Designing a minibinder against prefoldin subunit 4

The target was prefoldin subunit 4 from Chloropicon, possibly a single domain of it: MPSAPNAPQVTKEDQDQINAFGRLNNHYHEIQGKIKAKKKYSEDLEDASNELMLADGDIVKYSYGFVFVHMSEDTAEEKLTAAQEEVDQDITALEGELQDIRKNMDGLKTTLYSKFGNTINLEEE

The starting design was a 91-residue minibinder: SRLIRRLIAAARAYLARLEALQARGIRPPYRESRGEIPGPLRLDDLGDEEDFEVEPLGPAGYLPPPIETDAEFAAYIAKLRAFIAELERLQ

The predicted pose of the binder on its target:
């Protein structure tokens, strides 16, 4: 397989694979951003749950933007626990998607670099 | 949703109080809050329960970070207006 400066001509199939890599790379970064945002949200939920454990009394003032929503401690715990479970499941699913995208991109890299060597550069930014 | 309408009403009442202070050249005093829980829950997570009592942060700025300049006060009011606008969009 030549990796020399005179690489083989790019076929339609080769162009389709290059384009697919580009689409996967964009999706990879999109999923990374979603994971980062959901991890921040998960941290915020944990912080709220820790503050709830320190609360004195049966009714808490739950801060929502510029207003307080009054809840029982039990209601607040229930809602925070449910939200935490949901976000953790979302993160796990997104991390699985990211891993699948990585595998597909690596497979395309191997195929394209095997044919073209260093005459191509597949951007991952 | 009845919770969203109550949130809007509380936020508008707070806005009116802050604008009255601003018109008088009075900035809300800073007071460190106690006993509230930081609110990361989304609006959908709160549900539409009519029995939630809702109140604004405070009549005289109990909870805002210190507001030390007129520009900071205007920015705080702008954030409150944006909060109200977002709630109205979700109605």
């Amino acid at each position: 397989m030549p990796s020399a400066p005179n690489a083989p001509q790019v076929t339609k199939e080769d162009q389709d694979q290059i384009n697919a890599f580009g689409r996967l790379n964009n999706h990879y970064h999109e999923i990374q951003g979603k994971i980062k945002a959901k991890k921040k949200y998960s941290e915020d939920l944990e912080d709220a749950s820790n503050e709830l454990m320190l609360a004195d009394g049966d009714i808490v003032k739950y801060s929502y933007g510029f207003v307080f929503v009054h809840m029982s401690e039990d209601t607040a715990e229930e809602k925070l626990t449910a939200a935490q479970e949901e976000v953790d499941q979302d993160i796990t699913a997104l991390e699985g998607e990211l891993q699948d995208i990585r595998k597909n991109m690596d497979g395309l890299k191997t195929t394209l670099y095997s044919k073209f060597g260093n005459t191509i550069n597949l951007e991952e930014e | 949703s009845r919770l969203i309408r109550r949130l809007i009403a509380a936020a508008r009442a707070y806005l009116a109080r802050l604008e009255a202070l601003q018109a008088r050249g009075i900035r809300p005093p800073y007071r460190e809050s106690r006993g509230e829980i930081p609110g990361p829950l989304r609006l959908d997570d709160l549900g539409d329960e009519e029995d939630f009592e809702v109140e604004p942060l405070g009549p005289a700025g109990y909870l805002p970070p210190p507001i030390e300049t007129d520009a900071e006060f205007a920015a705080y009011i702008a954030k409150l207006r944006a909060f109200i606008a977002e709630l109205e969009r979700l109605q």

The site centred on a target hairpin running from Val60 to Met71, with Gly65 and Phe66 at its turn, and on the neighbouring helices bearing Tyr41, Glu51, Lys79 and Glu86. The binder's two helices met the turn, while a long loop and a short strand followed the hairpin's edges. Nothing here was measured: the structures were predicted, and each effect on binding was a computational judgement of the modelled interface.

Substituted residues below always belong to the binder, and the residues they touch belong to the target.

1. The first round put valine in place of Gly39 and methionine in place of both Leu41 and Arg42. Gly39 had hydrogen-bonded to the backbone of target Ser63, Leu41 had rested on Tyr62, Lys79 and Leu80, and Arg42 had formed a salt bridge with Glu86. Predicted binding was greatly reduced. No reliable pose emerged, perhaps because this loop needed glycine's flexibility, leucine's shape or the charge pair.

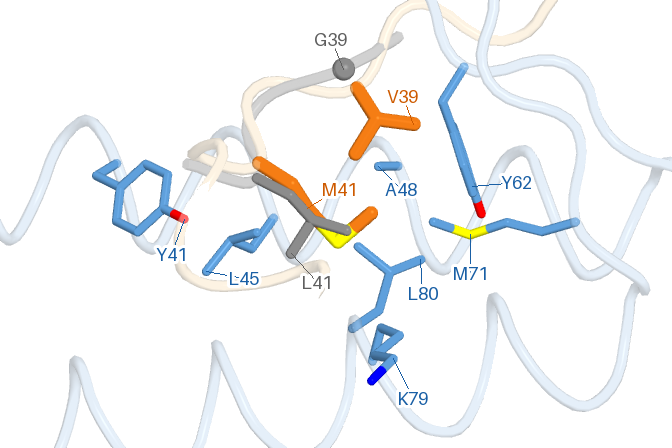
Methionine at 41 and valine at 39 near target Tyr41, Tyr62, Lys79 and Leu80, with old side chains gray, new ones orange and target residues blue. Dashes in these pictures mark polar contacts in a single prediction; the text counts only contacts that most of the models share.

2. Leucine went in place of Ala10, which had grazed target Val67, and arginine in place of Phe83, which had covered Tyr64, Gly65 and Phe66. The variant was predicted to bind far worse and could not be placed with confidence. A charge against the hydrophobic turn was a plausible cause, as was crowding by the leucine.

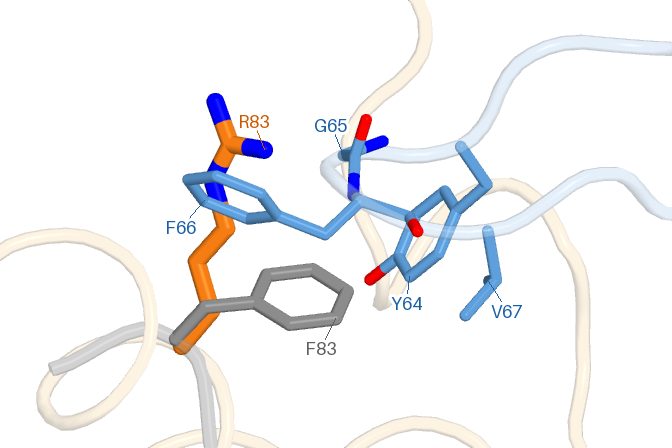
Arginine in place of Phe83, overlaid on the earlier pose beside target Tyr64, Gly65, Phe66 and Val67.

3. This round tried isoleucine in place of Val54, which lay against target Val67, and asparagine in place of Leu63, which lay against Phe68. Predicted binding was essentially unchanged, and the starting design was retained. Isoleucine still met Val67, while asparagine made no lasting contact, suggesting that Leu63's packing was dispensable.

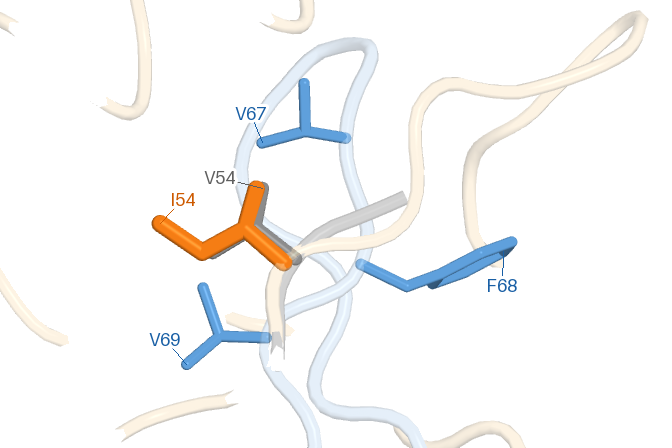
Isoleucine in place of Val54, with target Val67, Phe68 and Val69.

4. Valine was put in place of Ala10 and Leu41, and aspartate in place of Glu36. Ala10 had brushed target Val67, Leu41 had spanned Tyr62, Lys79 and Leu80, and Glu36 had lain on Lys61 and Phe68. The set was predicted to weaken binding. Val10 added little, and Asp36 traded its packing for contact with Val60 and hydrogen bonds to the Lys61 backbone. Val41 kept only Tyr62, probably being too short to reach the helix beyond.

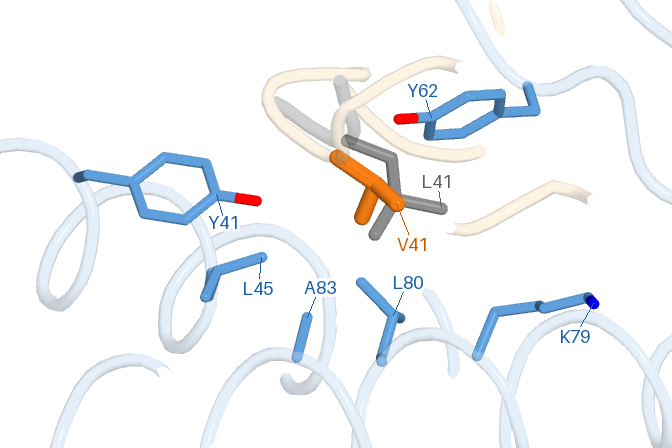
Valine in place of Leu41, with target Tyr62, Lys79 and Leu80.

5. Glutamate in place of Leu43 was paired with arginine in place of Leu80. These leucines had touched target Tyr64 and Phe66, respectively. The pair was predicted to be very harmful, and no dependable pose was found. Both substitutions brought charge to aromatic surfaces, where shedding its bound water would probably be costly.

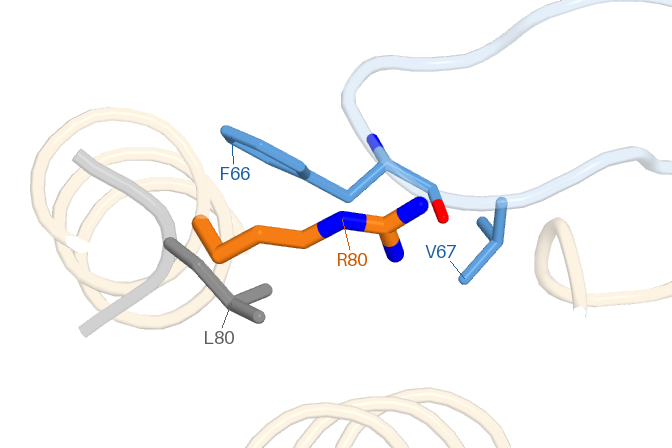
Arginine in place of Leu80, overlaid on the earlier pose beside target Phe66 and Val67.

6. The variant carried threonine in place of Leu7, which had contacted target Tyr64 and Val67, and methionine in place of Glu53, which had paired with the His70 backbone and leaned on that residue. It was predicted to bind more weakly. Methionine preserved the His70 contacts, but threonine no longer reached Tyr64, and the binder's loop lost hydrogen bonds to Ser63 and Tyr41. Thinner hydrophobic cover at position 7 may have contributed.

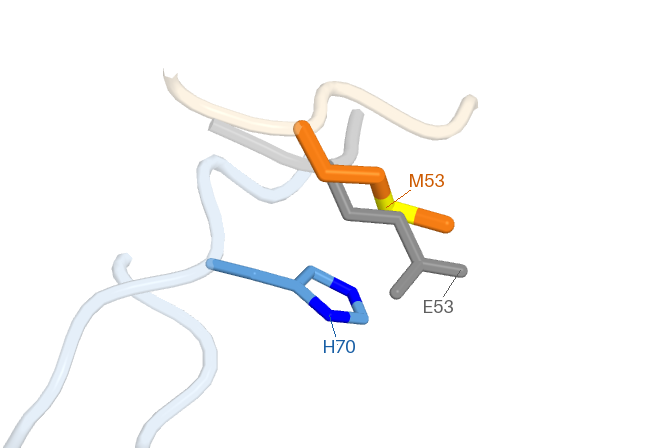
Methionine in place of Glu53, with target His70.

7. Asparagine went in place of Leu7 and Leu43, both of which had packed against target Tyr64, and serine in place of Glu53, the partner of His70. Predicted binding fell sharply, leaving no trustworthy pose. Small polar side chains were probably poor replacements for the leucines around the tyrosine ring.

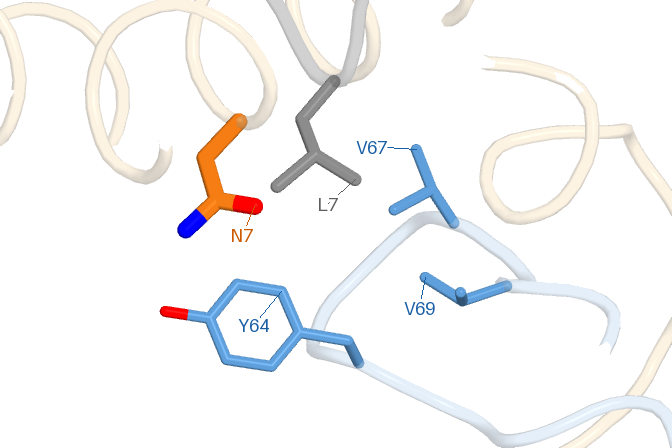
Asparagine in place of Leu7, overlaid on the earlier pose beside target Tyr64, Val67 and Val69.

8. Next came glycine in place of Pro56, which had skimmed target Phe66, Val67 and Phe68, and arginine in place of Leu63, a neighbour of Phe68. These were predicted to weaken binding severely, and the placement became uncertain. Since asparagine had been tolerated at 63, a loosened strand or arginine's bulk and charge seemed likelier causes than the missing leucine.

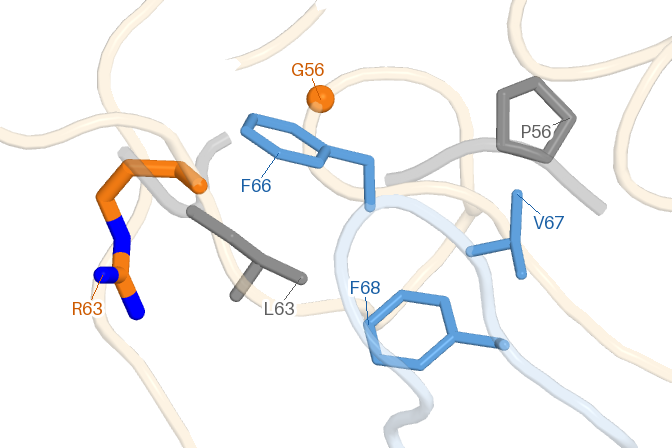
Arginine at 63 and glycine at 56, overlaid on the earlier pose beside target Phe66, Val67 and Phe68.

9. This round used proline in place of Arg27, isoleucine in place of Leu41 and glutamine in place of Lys79. Arg27 had made no lasting contact, Leu41 had sat among target Tyr62, Lys79 and Leu80, and the binder's Lys79 had touched Phe66. The design was predicted to bind worse. Pro27 stayed clear of the target and Gln79 kept Phe66, but Ile41 lost the leucine's packing and hydrogen-bonded through its backbone to Tyr64. Branching next to the backbone may have fitted badly here.

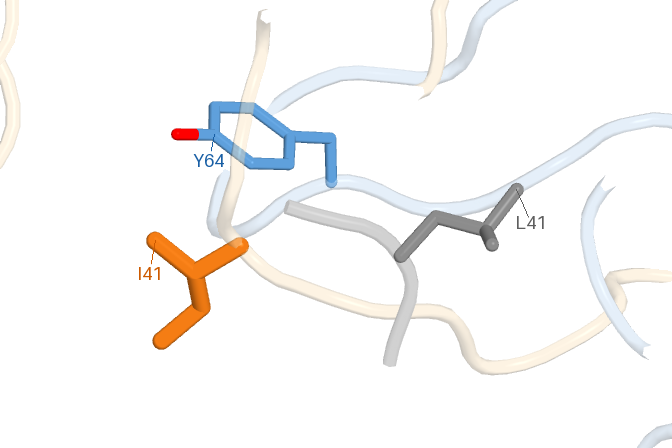
Isoleucine in place of Leu41 near target Tyr64, with the old binder overlaid on the new pose.

10. Tryptophan was tried in place of both Glu49, which had formed a salt bridge with target Lys79, and the binder's own Lys79, which had lain on Phe66. Predicted binding was much reduced, with no convincing pose. The lost charge pair or the bulky rings could have been responsible.

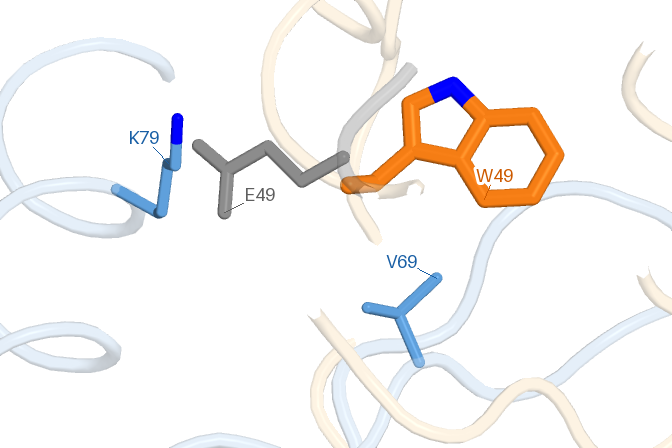
Tryptophan in place of Glu49, with target Val69 and Lys79.

11. Asparagine went in place of Pro38, which had rested on target Glu51, and methionine in place of Leu57, which had covered Phe66 and Phe68. The pair was predicted to strengthen binding, and this became the best design so far. Met57 kept both rings, the Asn38 backbone hydrogen-bonded to Glu51, and binder Gly39 switched its hydrogen bond from Ser63 to Tyr62, though Arg42 lost its salt bridge. Unlike proline, asparagine has a backbone NH to donate, which may have helped the loop settle.

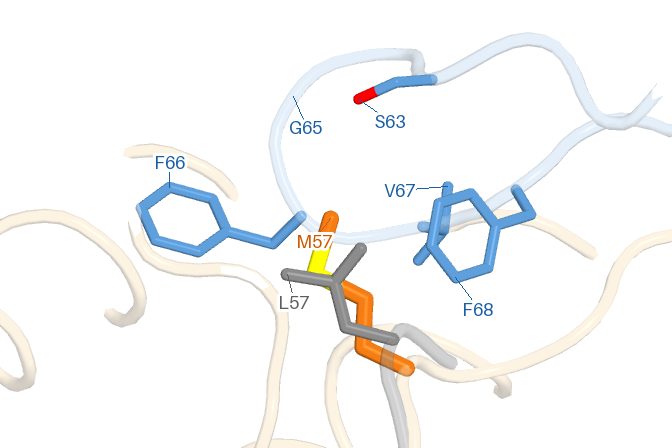
Methionine in place of Leu57, with target Ser63, Phe66 and Phe68.

12. On that new background, aspartate was put in place of Glu53, the partner of target His70, and phenylalanine in place of Tyr76, which had touched Phe66. The changes were predicted to be harmful. Phe76 still met Phe66, whereas Asp53 kept the backbone pairing but no longer packed on His70. The shorter side chain may have mattered, as may the loss of binder Gly39's bond to Tyr62.

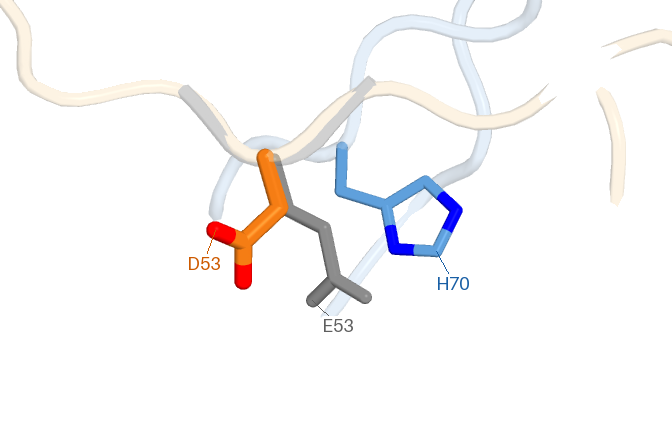
Aspartate in place of Glu53, with target His70.

13. Valine in place of Glu36 accompanied glutamine in place of Asp45. Glu36 had lain on target Lys61 and Phe68, and Asp45 had hydrogen-bonded to Tyr41 while sitting near the like-charged Glu86. This variant was predicted to bind more tightly and was carried forward. Val36 packed on Phe68, Gln45 hydrogen-bonded to both Tyr41 and Glu86, and binder Arg42 regained its salt bridge to Glu86. Turning a repulsion into a hydrogen bond was a likely benefit, although valine may have shared the credit.

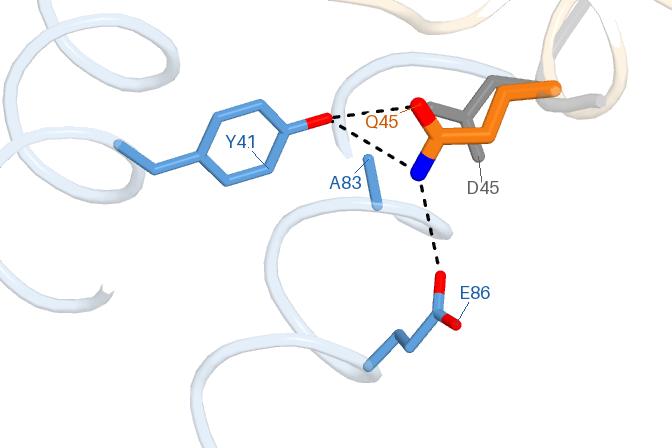
Glutamine in place of Asp45, with target Tyr41, Ala83 and Glu86.

14. The round combined tyrosine in place of Leu7, lysine in place of Arg42 and arginine in place of Tyr76. The old residues had met target Tyr64 and Val67, Glu86, and Phe66, respectively. The result was predicted to bind far more weakly. Tyr7 exchanged Val67 for Val69, Lys42 lay on Tyr41 without the salt bridge, and Arg76 still touched Phe66. Poorer fit around the turn and the missing charge pair were both possible causes.

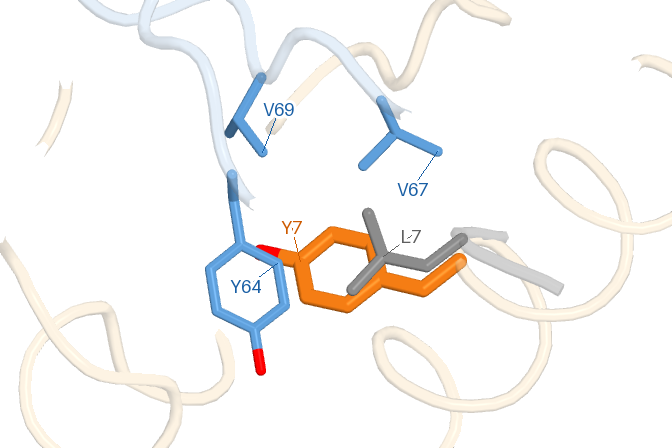
Tyrosine in place of Leu7, with target Tyr64, Val67 and Val69.

15. Valine went in place of Ile37, tyrosine in place of Phe52 and arginine in place of Lys79. Ile37 had nestled among target Glu51, Leu52, Val60 and Tyr62, Phe52 had touched Val69, Met71, Thr75 and Lys79, and the binder's Lys79 had met Phe66. Predicted binding was improved, making this the best design so far. Val37 kept its neighbours and added Ala48 and a further hydrogen bond to Ser63. Tyr52 retained only Val69 and Met71, and Arg79 stayed on Phe66. The smaller valine may have seated the loop more closely.

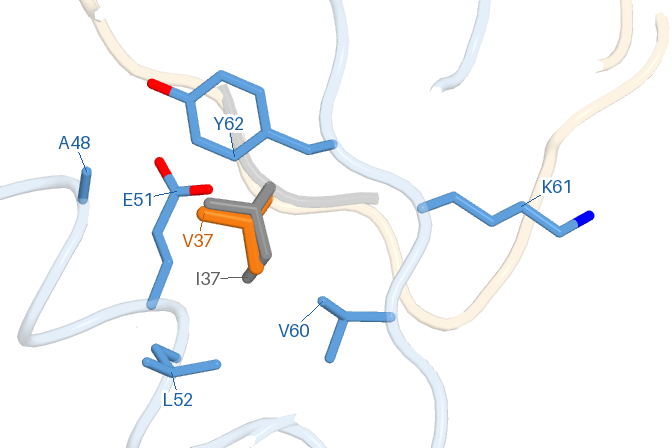
Valine in place of Ile37, with target Ala48, Glu51, Leu52, Val60 and Tyr62.

16. Alanine was put in place of Ser33, which had touched target Phe68, and phenylalanine returned in place of Tyr52, which had covered Val69 and Met71. The pair was predicted to be harmless, but offered no clear gain and was not kept. Ala33 held Phe68, and Phe52 recovered Thr75 and Lys79. Either ring apparently served, hinting that the previous gain had come from position 37 or 79.

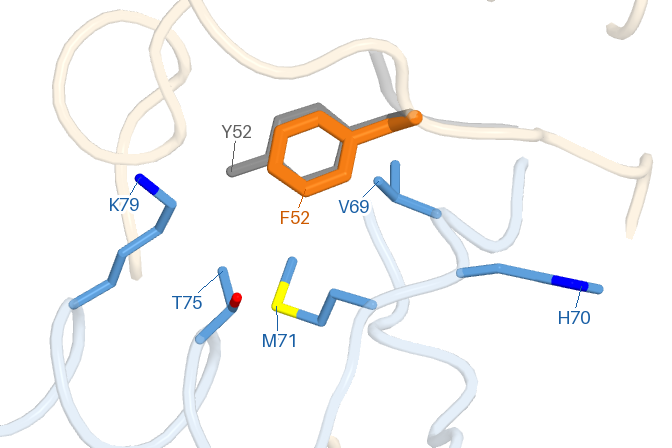
Phenylalanine in place of Tyr52, with target Val69, Met71, Thr75 and Lys79.

17. Lysine in place of Gln45 came with leucine in place of Phe83. Gln45 had linked target Tyr41 and Glu86, and Phe83 had spread over the turn from Tyr64 to Val67. The design was predicted to bind much worse and had no credible pose. Together with round 2, this suggested that position 83 needed a broad aromatic face, though the lysine could also have done harm.

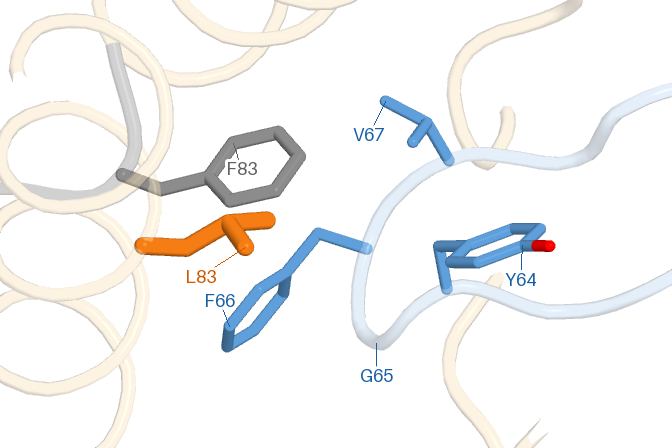
Leucine in place of Phe83, with target Tyr64, Gly65, Phe66 and Val67.

18. This variant had glutamine in place of Ala11, which had just brushed target Val67, and phenylalanine in place of Arg79, which had lain on Phe66. Predicted binding was strongly reduced. Gln11 packed on Phe66 and Val67 and hydrogen-bonded to the turn's backbone, but Phe79 made no lasting contact and binder Leu7 lost Val67. The new bonds may have come at the cost of displacing existing packing.

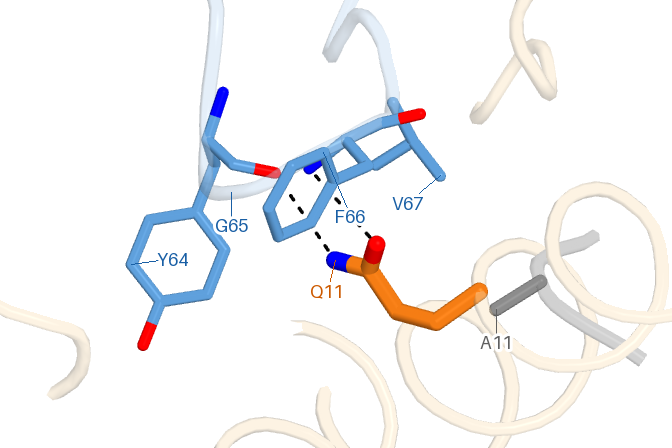
Glutamine in place of Ala11, with target Tyr64, Gly65, Phe66 and Val67.

19. Isoleucine went in place of Leu41, which had bridged target Tyr62, Lys79 and Leu80, and alanine in place of the binder's Leu80, which had touched Phe66. These were predicted to weaken binding greatly. Ile41 packed only on Tyr62, and Ala80 still met Phe66 but had less surface to offer. Both changes probably left hydrophobic patches poorly filled.

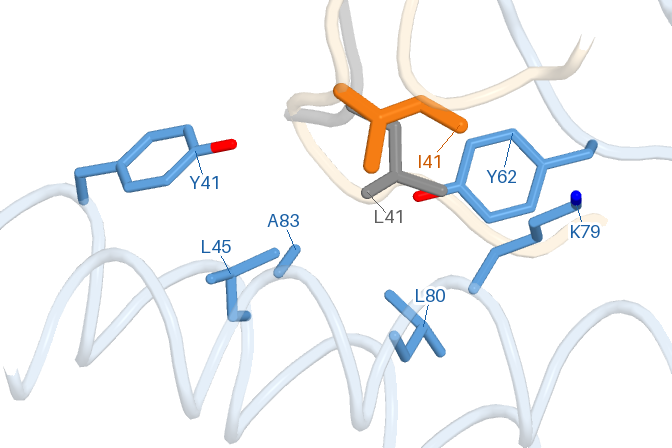
Isoleucine in place of Leu41, with target Tyr62, Lys79 and Leu80.

The best design overall came from round 15 and carried Val36, Val37, Asn38, Gln45, Tyr52, Met57 and Arg79. It was predicted to bind far better than the start, with a confidently modelled interface.

Its sequence was: SRLIRRLIAAARAYLARLEALQARGIRPPYRESRGVVNGPLRLDQLGDEEDYEVEPMGPAGYLPPPIETDAEFAAYIARLRAFIAELERLQ

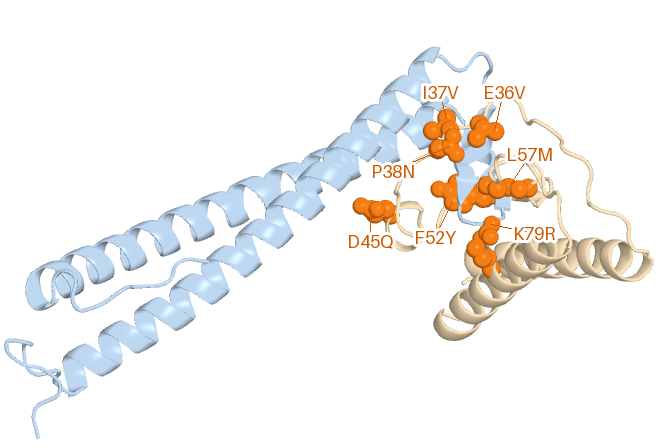
The final complex, with the target pale blue, the binder pale orange and side chains that differ from the start as orange spheres.

Because substitutions always came in groups, the preferences at single positions remained inferences. The predictions favored hydrophobic cover for target Tyr64, Phe66 and Val67, supplied by binder Leu7, Leu43, Tyr76, Leu80 and Phe83, with small alanines at 10 and 11 and lysine or arginine at 79. Along the hairpin, they favored backbone pairing from binder Val37, Glu53 and Glu55, valine at 36 and methionine at 57 against target Phe68, and an aromatic ring at 52 against Val69 and Met71.

In the binder's loop, the predictions favored a compact hydrophobic residue at 37, asparagine at 38, glycine at 39, and leucine at 41 to span target Tyr62 and the adjacent helix. Target Glu86 was best met by arginine at 42 and neutral glutamine at 45. The changes to avoid, on these predictions, were replacing Leu41, putting charged or smaller side chains in place of the hydrophobic residues around the turn, and adding bulky rings at 7 or 79.